Client: A phenylalanine on a target loop meets two helices of my 69-residue minibinder. The target is contactin-associated protein like 5-1-like isoform X2 from Acropora digitifera, possibly just one domain of it.

Target sequence: MQAVGITSELTIPSRSLTAKSSRNGFEPDKGRLHGDGAWSPSNNNNPNDYLELDLQYEFFICAVATQGHPSSNFWTTKYKLLFSVNGIDWSTYKVNGKDKIFNGNSGKEEVVKHSLVSFTRARFLRFQPTEFKNWKALRVEIYGVPVPAGRISRKLIFY

Starting binder: MFHNLTDKEAQAKSQSIGDKWTQATDDGDKAEAEKTKTLYIKILKYILKNAKDRLLKLWAKTFIEFLEE

The predicted pose of the binder on its target:
């Protein structure tokens, strides 16, 4: 089980991290796990703000991880996870038929990881903060494997 | 233990067991979490062996490998 590689711009380029809004200096491409900043929305009052990731291909999503801001006292304490294969039709991750509210961070640097147990196939994911300390803030990683796009992938990415 | 499940039934069963494992983990109930994780791996192994959908089997294989590391 491998990280998708959101920590690396070479693997997940900055254009693949987007949001509806951003606080100045907290742009979406700062939302990479272990990075030196974080993504924050422009204010905390929009419940529908999210950090969106385009993984470029469909993955089976096995786990997600979050951190707060590395130097400010800003972190997301609870969030929802949404996923899509096409970037248009979105589903919220559910447990027992209800939207799952994930426990996020309680500090700056801790990595909080959650295994997903559903058959979750997605190209696009949204981390939607619902609760926070001081300001909503996210650094993220996603764990999974690529889904073959209707052809057999012997080594998936190798030539 | 598991038998005669369609792909849809097996996937639904894995969801139900996985949800119980998630809830037990959130509750800090270590005994229930261990029990439900063991059962979750069992339904994934059933899916890997018996499912007709190639992607469902690949998902099950991936998750078994992840959970047994």
């Amino acid at each position: 089980m491998q990280a998708v590689g959101i920590t690396s711009e070479l693997t997940i380029p900055s254009r693949s991290l987007t949001a509806k809004s951003s606080r100045n200096g907290f742009e979406p491409d700062k939302g990479r796990l272990h990075g030196d900043g974080a993504w924050s929305p422009s204010n905390n009052n929009n419940p529908n703000d999210y950090l969106e990731l385009d993984l470029q291909y469909e993955f089976f999503i096995c786990a997600v991880a979050t951190q707060g801001h590395p130097s400010s006292n800003f972190w997301t304490t609870k969030y929802k996870l949404l996923f899509s294969v096409n970037g248009i039709d979105w589903s919220t991750y559910k447990v027992n038929g209800k939207d799952k509210i994930f426990n996020g961070n309680s500090g700056k640097e801790e990595v909080v990881k959650h295994s997903l147990v559903s058959f979750t196939r997605a190209r696009f994911l949204r981390f939607q903060p619902t609760e926070f300390k001081n300001w909503k803030a996210l650094r993220v990683e996603i764990y999974g494997v690529p889904v073959p796009a209707g052809r057999i992938s012997r080594k998936l990415i190798f030539y | 233990m598991f038998h005669n499940l369609t792909d849809k039934e097996a996937q639904a069963k894995s969801q139900s067991i996985g949800d119980k494992w998630t809830q037990a983990t959130d509750d800090g109930d270590k005994a229930e979490a261990e029990k439900t994780k063991t059962l979750y791996i069992k339904i994934l192994k059933y899916i890997l062996k018996n499912a007709k959908d190639r992607l469902l089997k690949l998902w099950a294989k991936t998750f078994i490998e992840f959970l047994e590391e």

Consultant: That is the target's Phe119, part of a largely nonpolar site that includes Phe60, Val117, Val145 and Val147. All structures and binding effects here are computed predictions, not experimental measurements. Each mutant changes the binder and is compared with the reference, the best design so far.

Client: What does Leu55→Asp do?

Consultant: It is predicted to bind worse. Leu55, on binder helix 3, lies against the target's Phe60 and Val147. Aspartate keeps Phe60 and forms a salt bridge with target Arg121, but loses Val147. The charge pair apparently cannot repay the lost nonpolar contact.

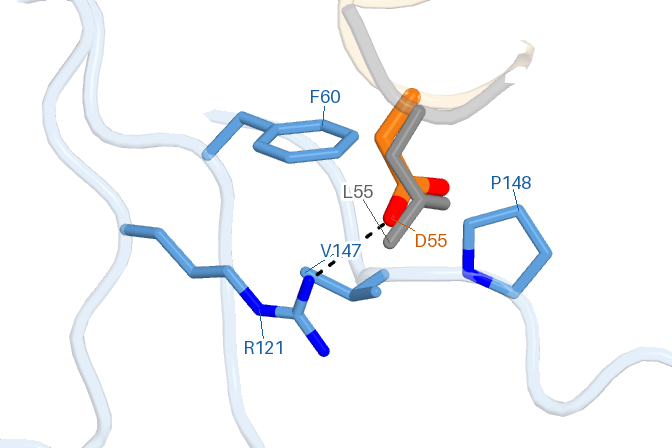
Leu55→Asp, with the old side chain gray, the new one orange, and target residues including Phe60, Arg121 and Val147 blue. Only one of the repeated predictions is pictured each time, with dashes for its possible hydrogen bonds; the text goes by what most predictions agree on, which may be fewer bonds.

Client: And Tyr40→Leu, on helix 2?

Consultant: Predicted binding is about the same, so the reference stays. Leucine still touches target Val117 but cannot make tyrosine's hydrogen bond to its backbone, suggesting that bond is dispensable.

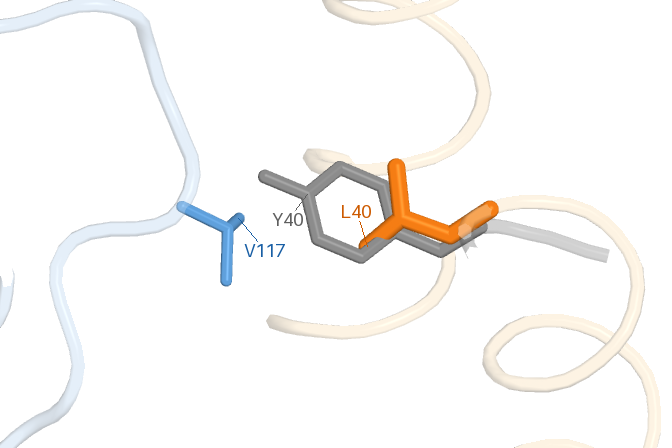
Tyr40→Leu beside target Val117.

Client: What about Leu55→Asp/Phe66→Glu?

Consultant: This mutant is inferior by the score. Asp55 again trades target Val147 for Arg121, while Glu66 keeps phenylalanine's contact with target Met1. Since Asp55 is unfavorable alone, Glu66 need not be responsible.

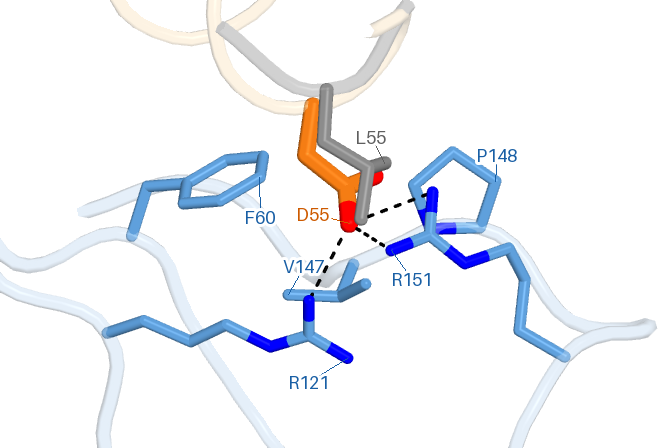
Leu55→Asp near target Phe60, Arg121 and Val147.

Client: How does Thr62→Val fare?

Consultant: It is expected to enhance affinity and becomes the reference. Both side chains touch target Val145 from helix 3, so the contacts alone do not explain the gain. Swapping a hydroxyl for a methyl may suit that nonpolar neighbor.

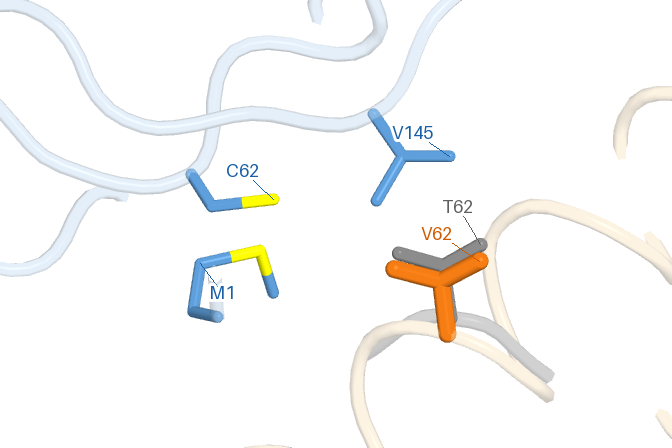
Thr62→Val with target Met1, Cys62 and Val145.

Client: With Val62 in place, what about Leu55→Asn/Leu56→Glu?

Consultant: Predicted binding is far worse. Asn55 loses target Val147, and Glu56 gives up target Phe119 without finding a stable partner. Binder Gln11 also leaves Phe119. Two polar side chains probably cover this greasy surface poorly, though their effects cannot be separated.

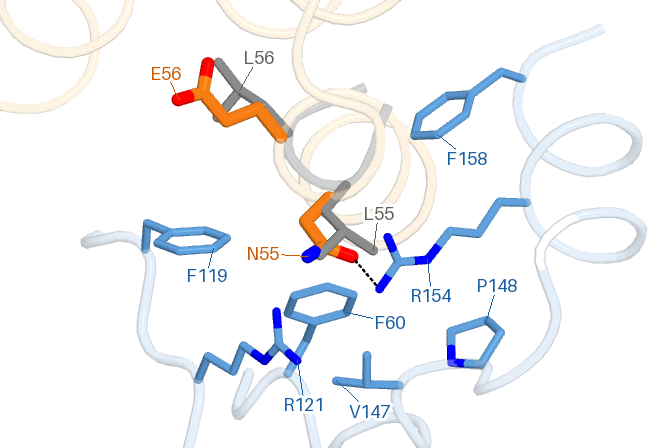
Leu55→Asn/Leu56→Glu near target Phe60, Phe119 and Val147.

Client: Gln15→Leu/Leu55→Arg?

Consultant: It is far inferior by the score. In the reference, Gln15 on helix 1 hydrogen-bonds to target Ser118, and Leu55 covers nonpolar side chains. The mutant cannot be placed reliably on the target, so there are no new contacts to interpret.

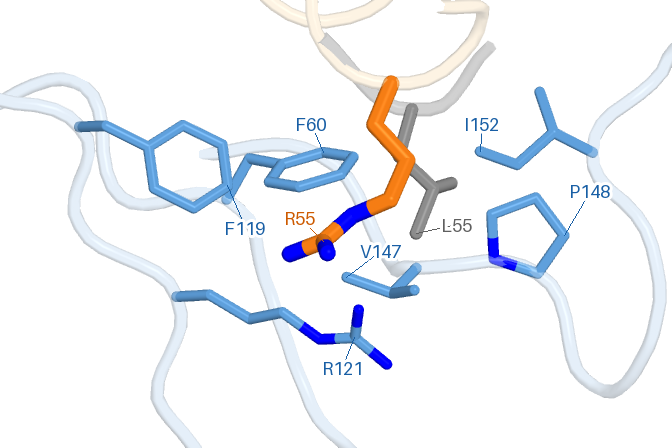
Leu55→Arg with target Phe60, Arg121 and Val147.

Client: What happens with Asp19→Gly/Trp59→Gln?

Consultant: The pair is expected to reduce affinity. Asp19 touches target Val95 and Asn96 and hydrogen-bonds to the latter's backbone, whereas glycine only grazes them. Trp59 spans target Phe60, Ser118 and Phe119, while glutamine retains just Phe119. Either loss could matter, as could glycine's tendency to loosen a helix.

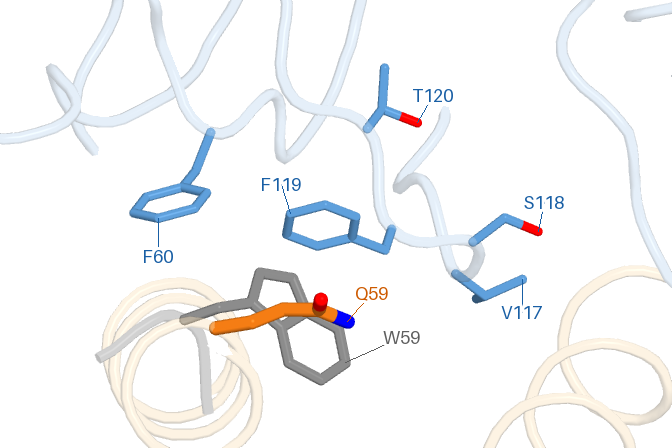
Trp59→Gln beside target Phe60, Ser118 and Phe119.

Client: And Gln15→Leu/Leu55→His?

Consultant: It is predicted to bind far worse. His55 keeps leucine's partners and adds hydrogen bonds to target Arg121 and the Pro148 backbone. Leu15 still touches target Ser118 but loses its hydrogen bond. That loss, or the cost of burying histidine's polar ring, may outweigh the new bonds.

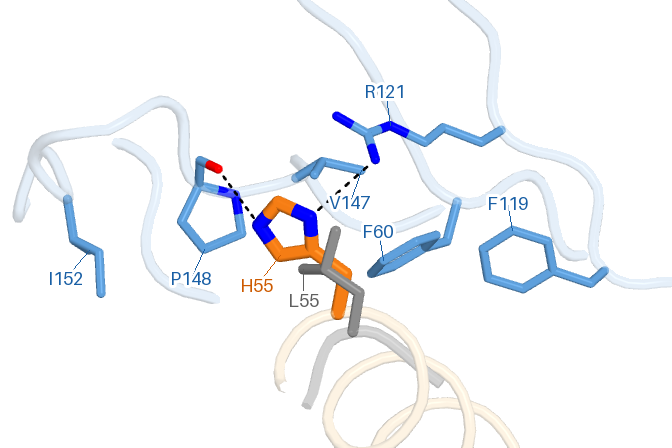
Leu55→His among target Phe60, Arg121, Val147 and Pro148.

Client: What of Thr22→Asn/Leu58→Val?

Consultant: A large drop in affinity is expected. Position 22 leaves target Val95 to hydrogen-bond with the Ser115 backbone, and binder Asp19 loses its hold on Asn96. The shorter Val58 keeps target Phe60 but misses Pro148. Contacts suffer on both helices, so neither change can be singled out.

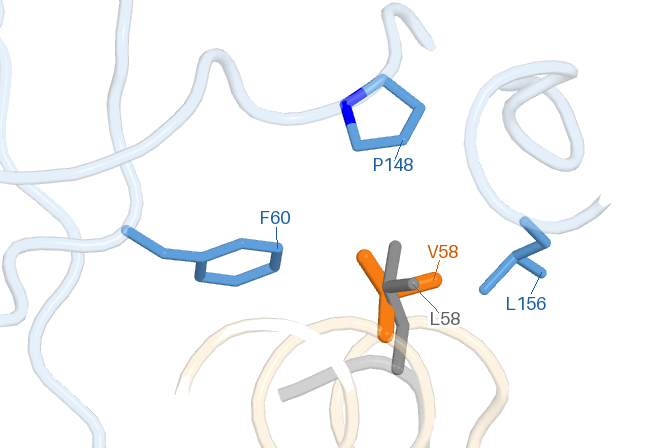
Leu58→Val near target Phe60 and Pro148.

Client: Arg54→Leu/Leu55→Tyr?

Consultant: This one is inferior by the score. Arg54 has no lasting partner, whereas Leu54 reaches target Ile152 and Ile157. Tyr55 touches target Arg121, Val147 and Ile152 and hydrogen-bonds to the Gly150 backbone, but leaves Phe60. The extra contacts near the target's C-terminus may be worth less than the original fit.

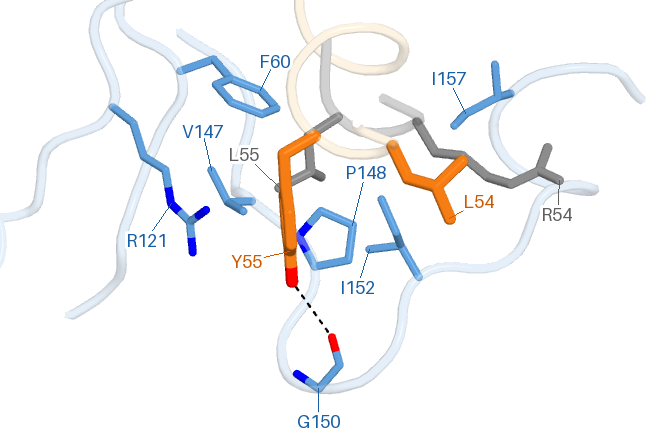
Arg54→Leu/Leu55→Tyr with target Phe60, Arg121, Ile152 and Ile157.

Client: What does Leu55→Ala do alone?

Consultant: It is expected to reduce affinity sharply. Alanine loses target Val147 and only brushes Phe60, Phe119 and Arg121. Being nonpolar seems insufficient here without leucine's reach.

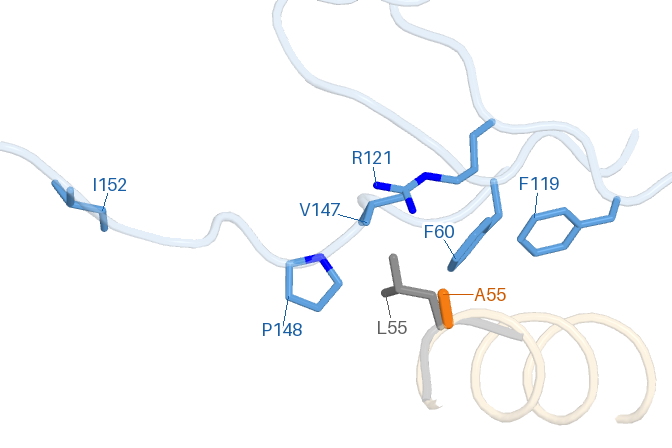
Leu55→Ala near target Phe60, Phe119, Arg121 and Val147.

Client: How about Tyr40→Leu/Phe63→Thr?

Consultant: It is superior by the score, and both changes join Val62 in the reference. Leu40 keeps target Val117 without the backbone bond, and position 63 moves from target Cys62 to Val117. Binder Leu67 also gains Val117, and binder Trp21 and Phe66 reach Ser115, although some contacts lapse, including Leu55's with target Phe60. The smaller side chains may let the helices settle around Val117. Leu40 alone is neutral in the starting design, which points to Thr63 or the combination.

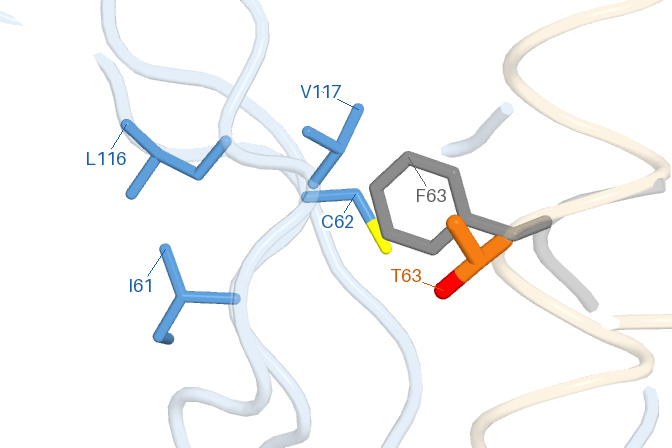
Phe63→Thr beside target Cys62, Leu116 and Val117.

Client: From that reference, Asp26→Leu?

Consultant: It is predicted to bind far worse. Asp26, on helix 1, forms a salt bridge with target Lys100, while leucine merely skims Lys100 and Asn103. As a lone change, it suggests that this charge pair matters.

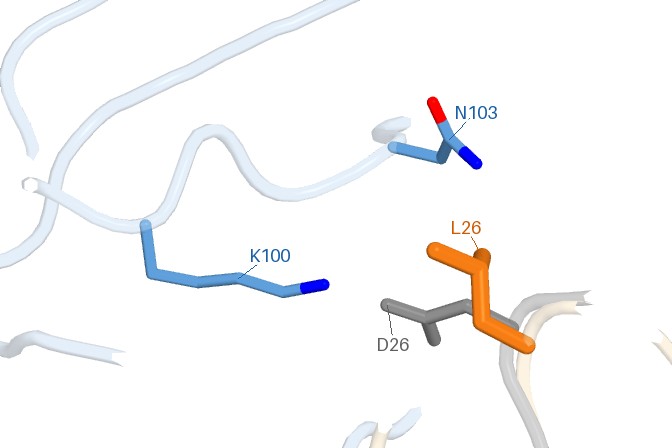
Asp26→Leu with target Lys100 and Asn103.

Client: And Thr22→Gln?

Consultant: The score is essentially level, and Thr22 stays. Glutamine preserves the contact with target Val95 and adds Lys100, while binder Trp21 loses Ser115, perhaps an even trade.

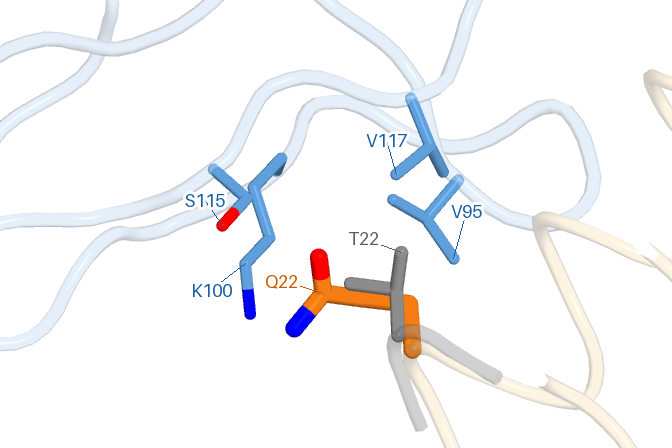
Thr22→Gln near target Val95 and Lys100.

Client: What about the reversal Val62→Thr?

Consultant: Expected affinity hardly moves, so Val62 is retained. Threonine keeps target Val145 and adds Cys62, while binder Phe66 exchanges target Ser115 for Tyr143. Valine's earlier advantage seems to depend on the surrounding residues.

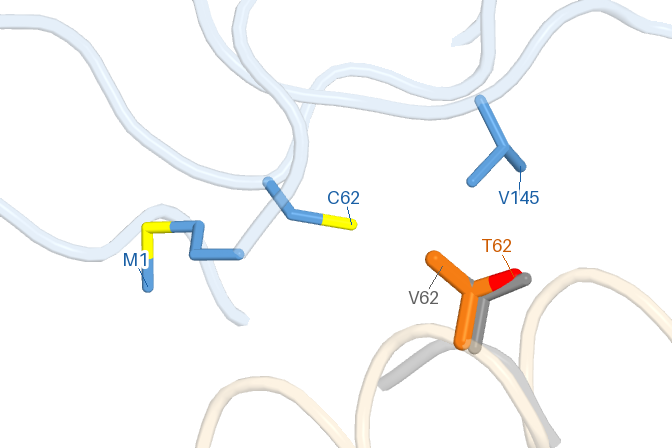
Val62→Thr with target Met1, Cys62 and Val145.

Client: Asp19→Lys/Thr63→Phe?

Consultant: It is far inferior by the score. Lys19 keeps target Val95 but loses Asn96, while Phe63 still meets Val117. Binder Thr22 leaves Val95, and Asp26 loses its salt bridge. Disruption along helix 1 is a plausible cause, but the restored phenylalanine may contribute.

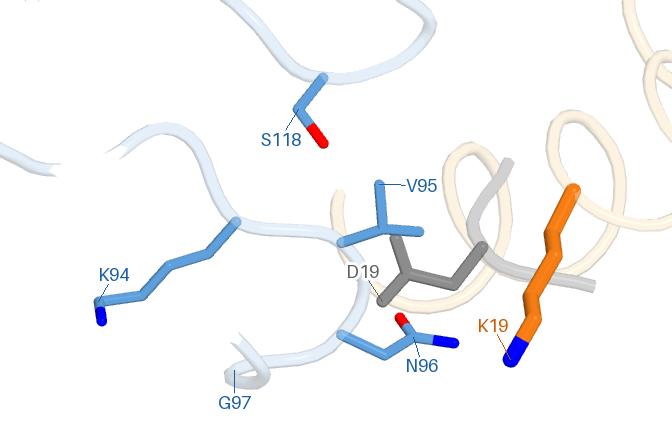
Asp19→Lys beside target Lys94, Val95 and Asn96.

Client: What does Gln11→Asp/Gln15→Arg do?

Consultant: It is expected to reduce affinity greatly. Position 11 scarcely reaches target Phe119 either way, but Arg15 loses the hydrogen bond to Ser118. Binder Thr22, Leu56 and Phe66 also lose target Val95, Phe119 and Ala63, respectively, suggesting that the pair unsettles the wider interface.

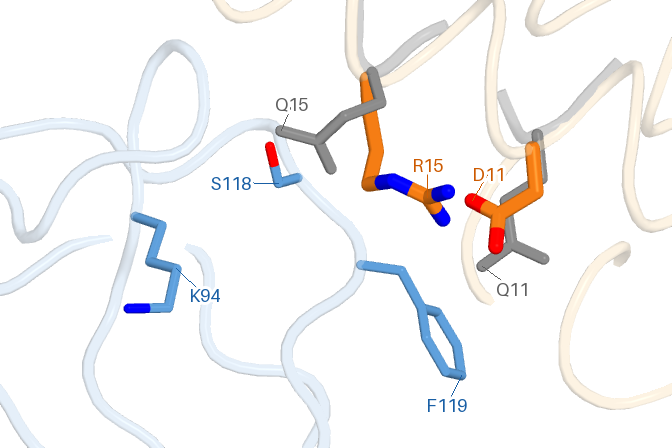
Gln11→Asp/Gln15→Arg near target Lys94, Ser118 and Phe119.

Client: Which design is best overall?

Consultant: The one carrying Tyr40→Leu/Thr62→Val/Phe63→Thr. It is predicted to bind far better than the start, with a confidently modelled interface.

Its sequence: MFHNLTDKEAQAKSQSIGDKWTQATDDGDKAEAEKTKTLLIKILKYILKNAKDRLLKLWAKVTIEFLEE

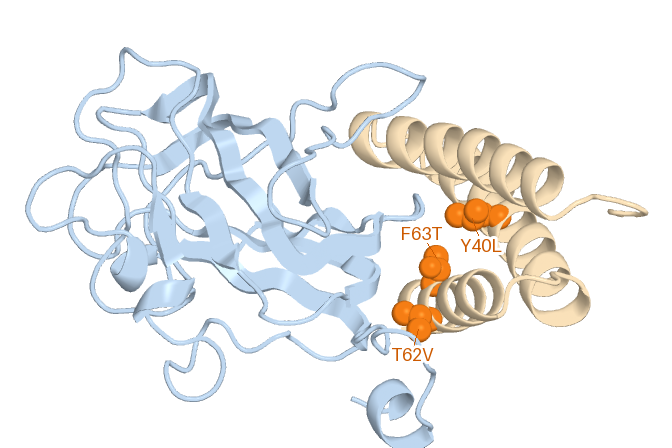
The whole final complex, with the target pale blue, the binder pale orange and the side chains of Leu40, Val62 and Thr63 as orange spheres.

Client: So what does this target want from a binder?

Consultant: The predictions favor a nonpolar face on helix 3: Leu55 against target Val147 and Ile152, with Leu56, Leu58 and Trp59 covering target Phe60 and Phe119. Position 55 has the clearest evidence, since alanine and aspartate each fall short of leucine alone. Valine or threonine serves at 62 in the final setting, and the compact Leu40/Thr63 pair is preferred over two aromatics near target Val117.

On helix 1, they favor specific polar partners: Asp26 for target Lys100 and, judging only from paired changes, Gln15 for Ser118 and Asp19 for Asn96. Position 22 accepts threonine or glutamine against target Val95. They argue against removing Asp26's charge, shrinking the helix 3 contact leucines or making them polar, and assuming that extra hydrogen bonds will make up for a disturbed fit.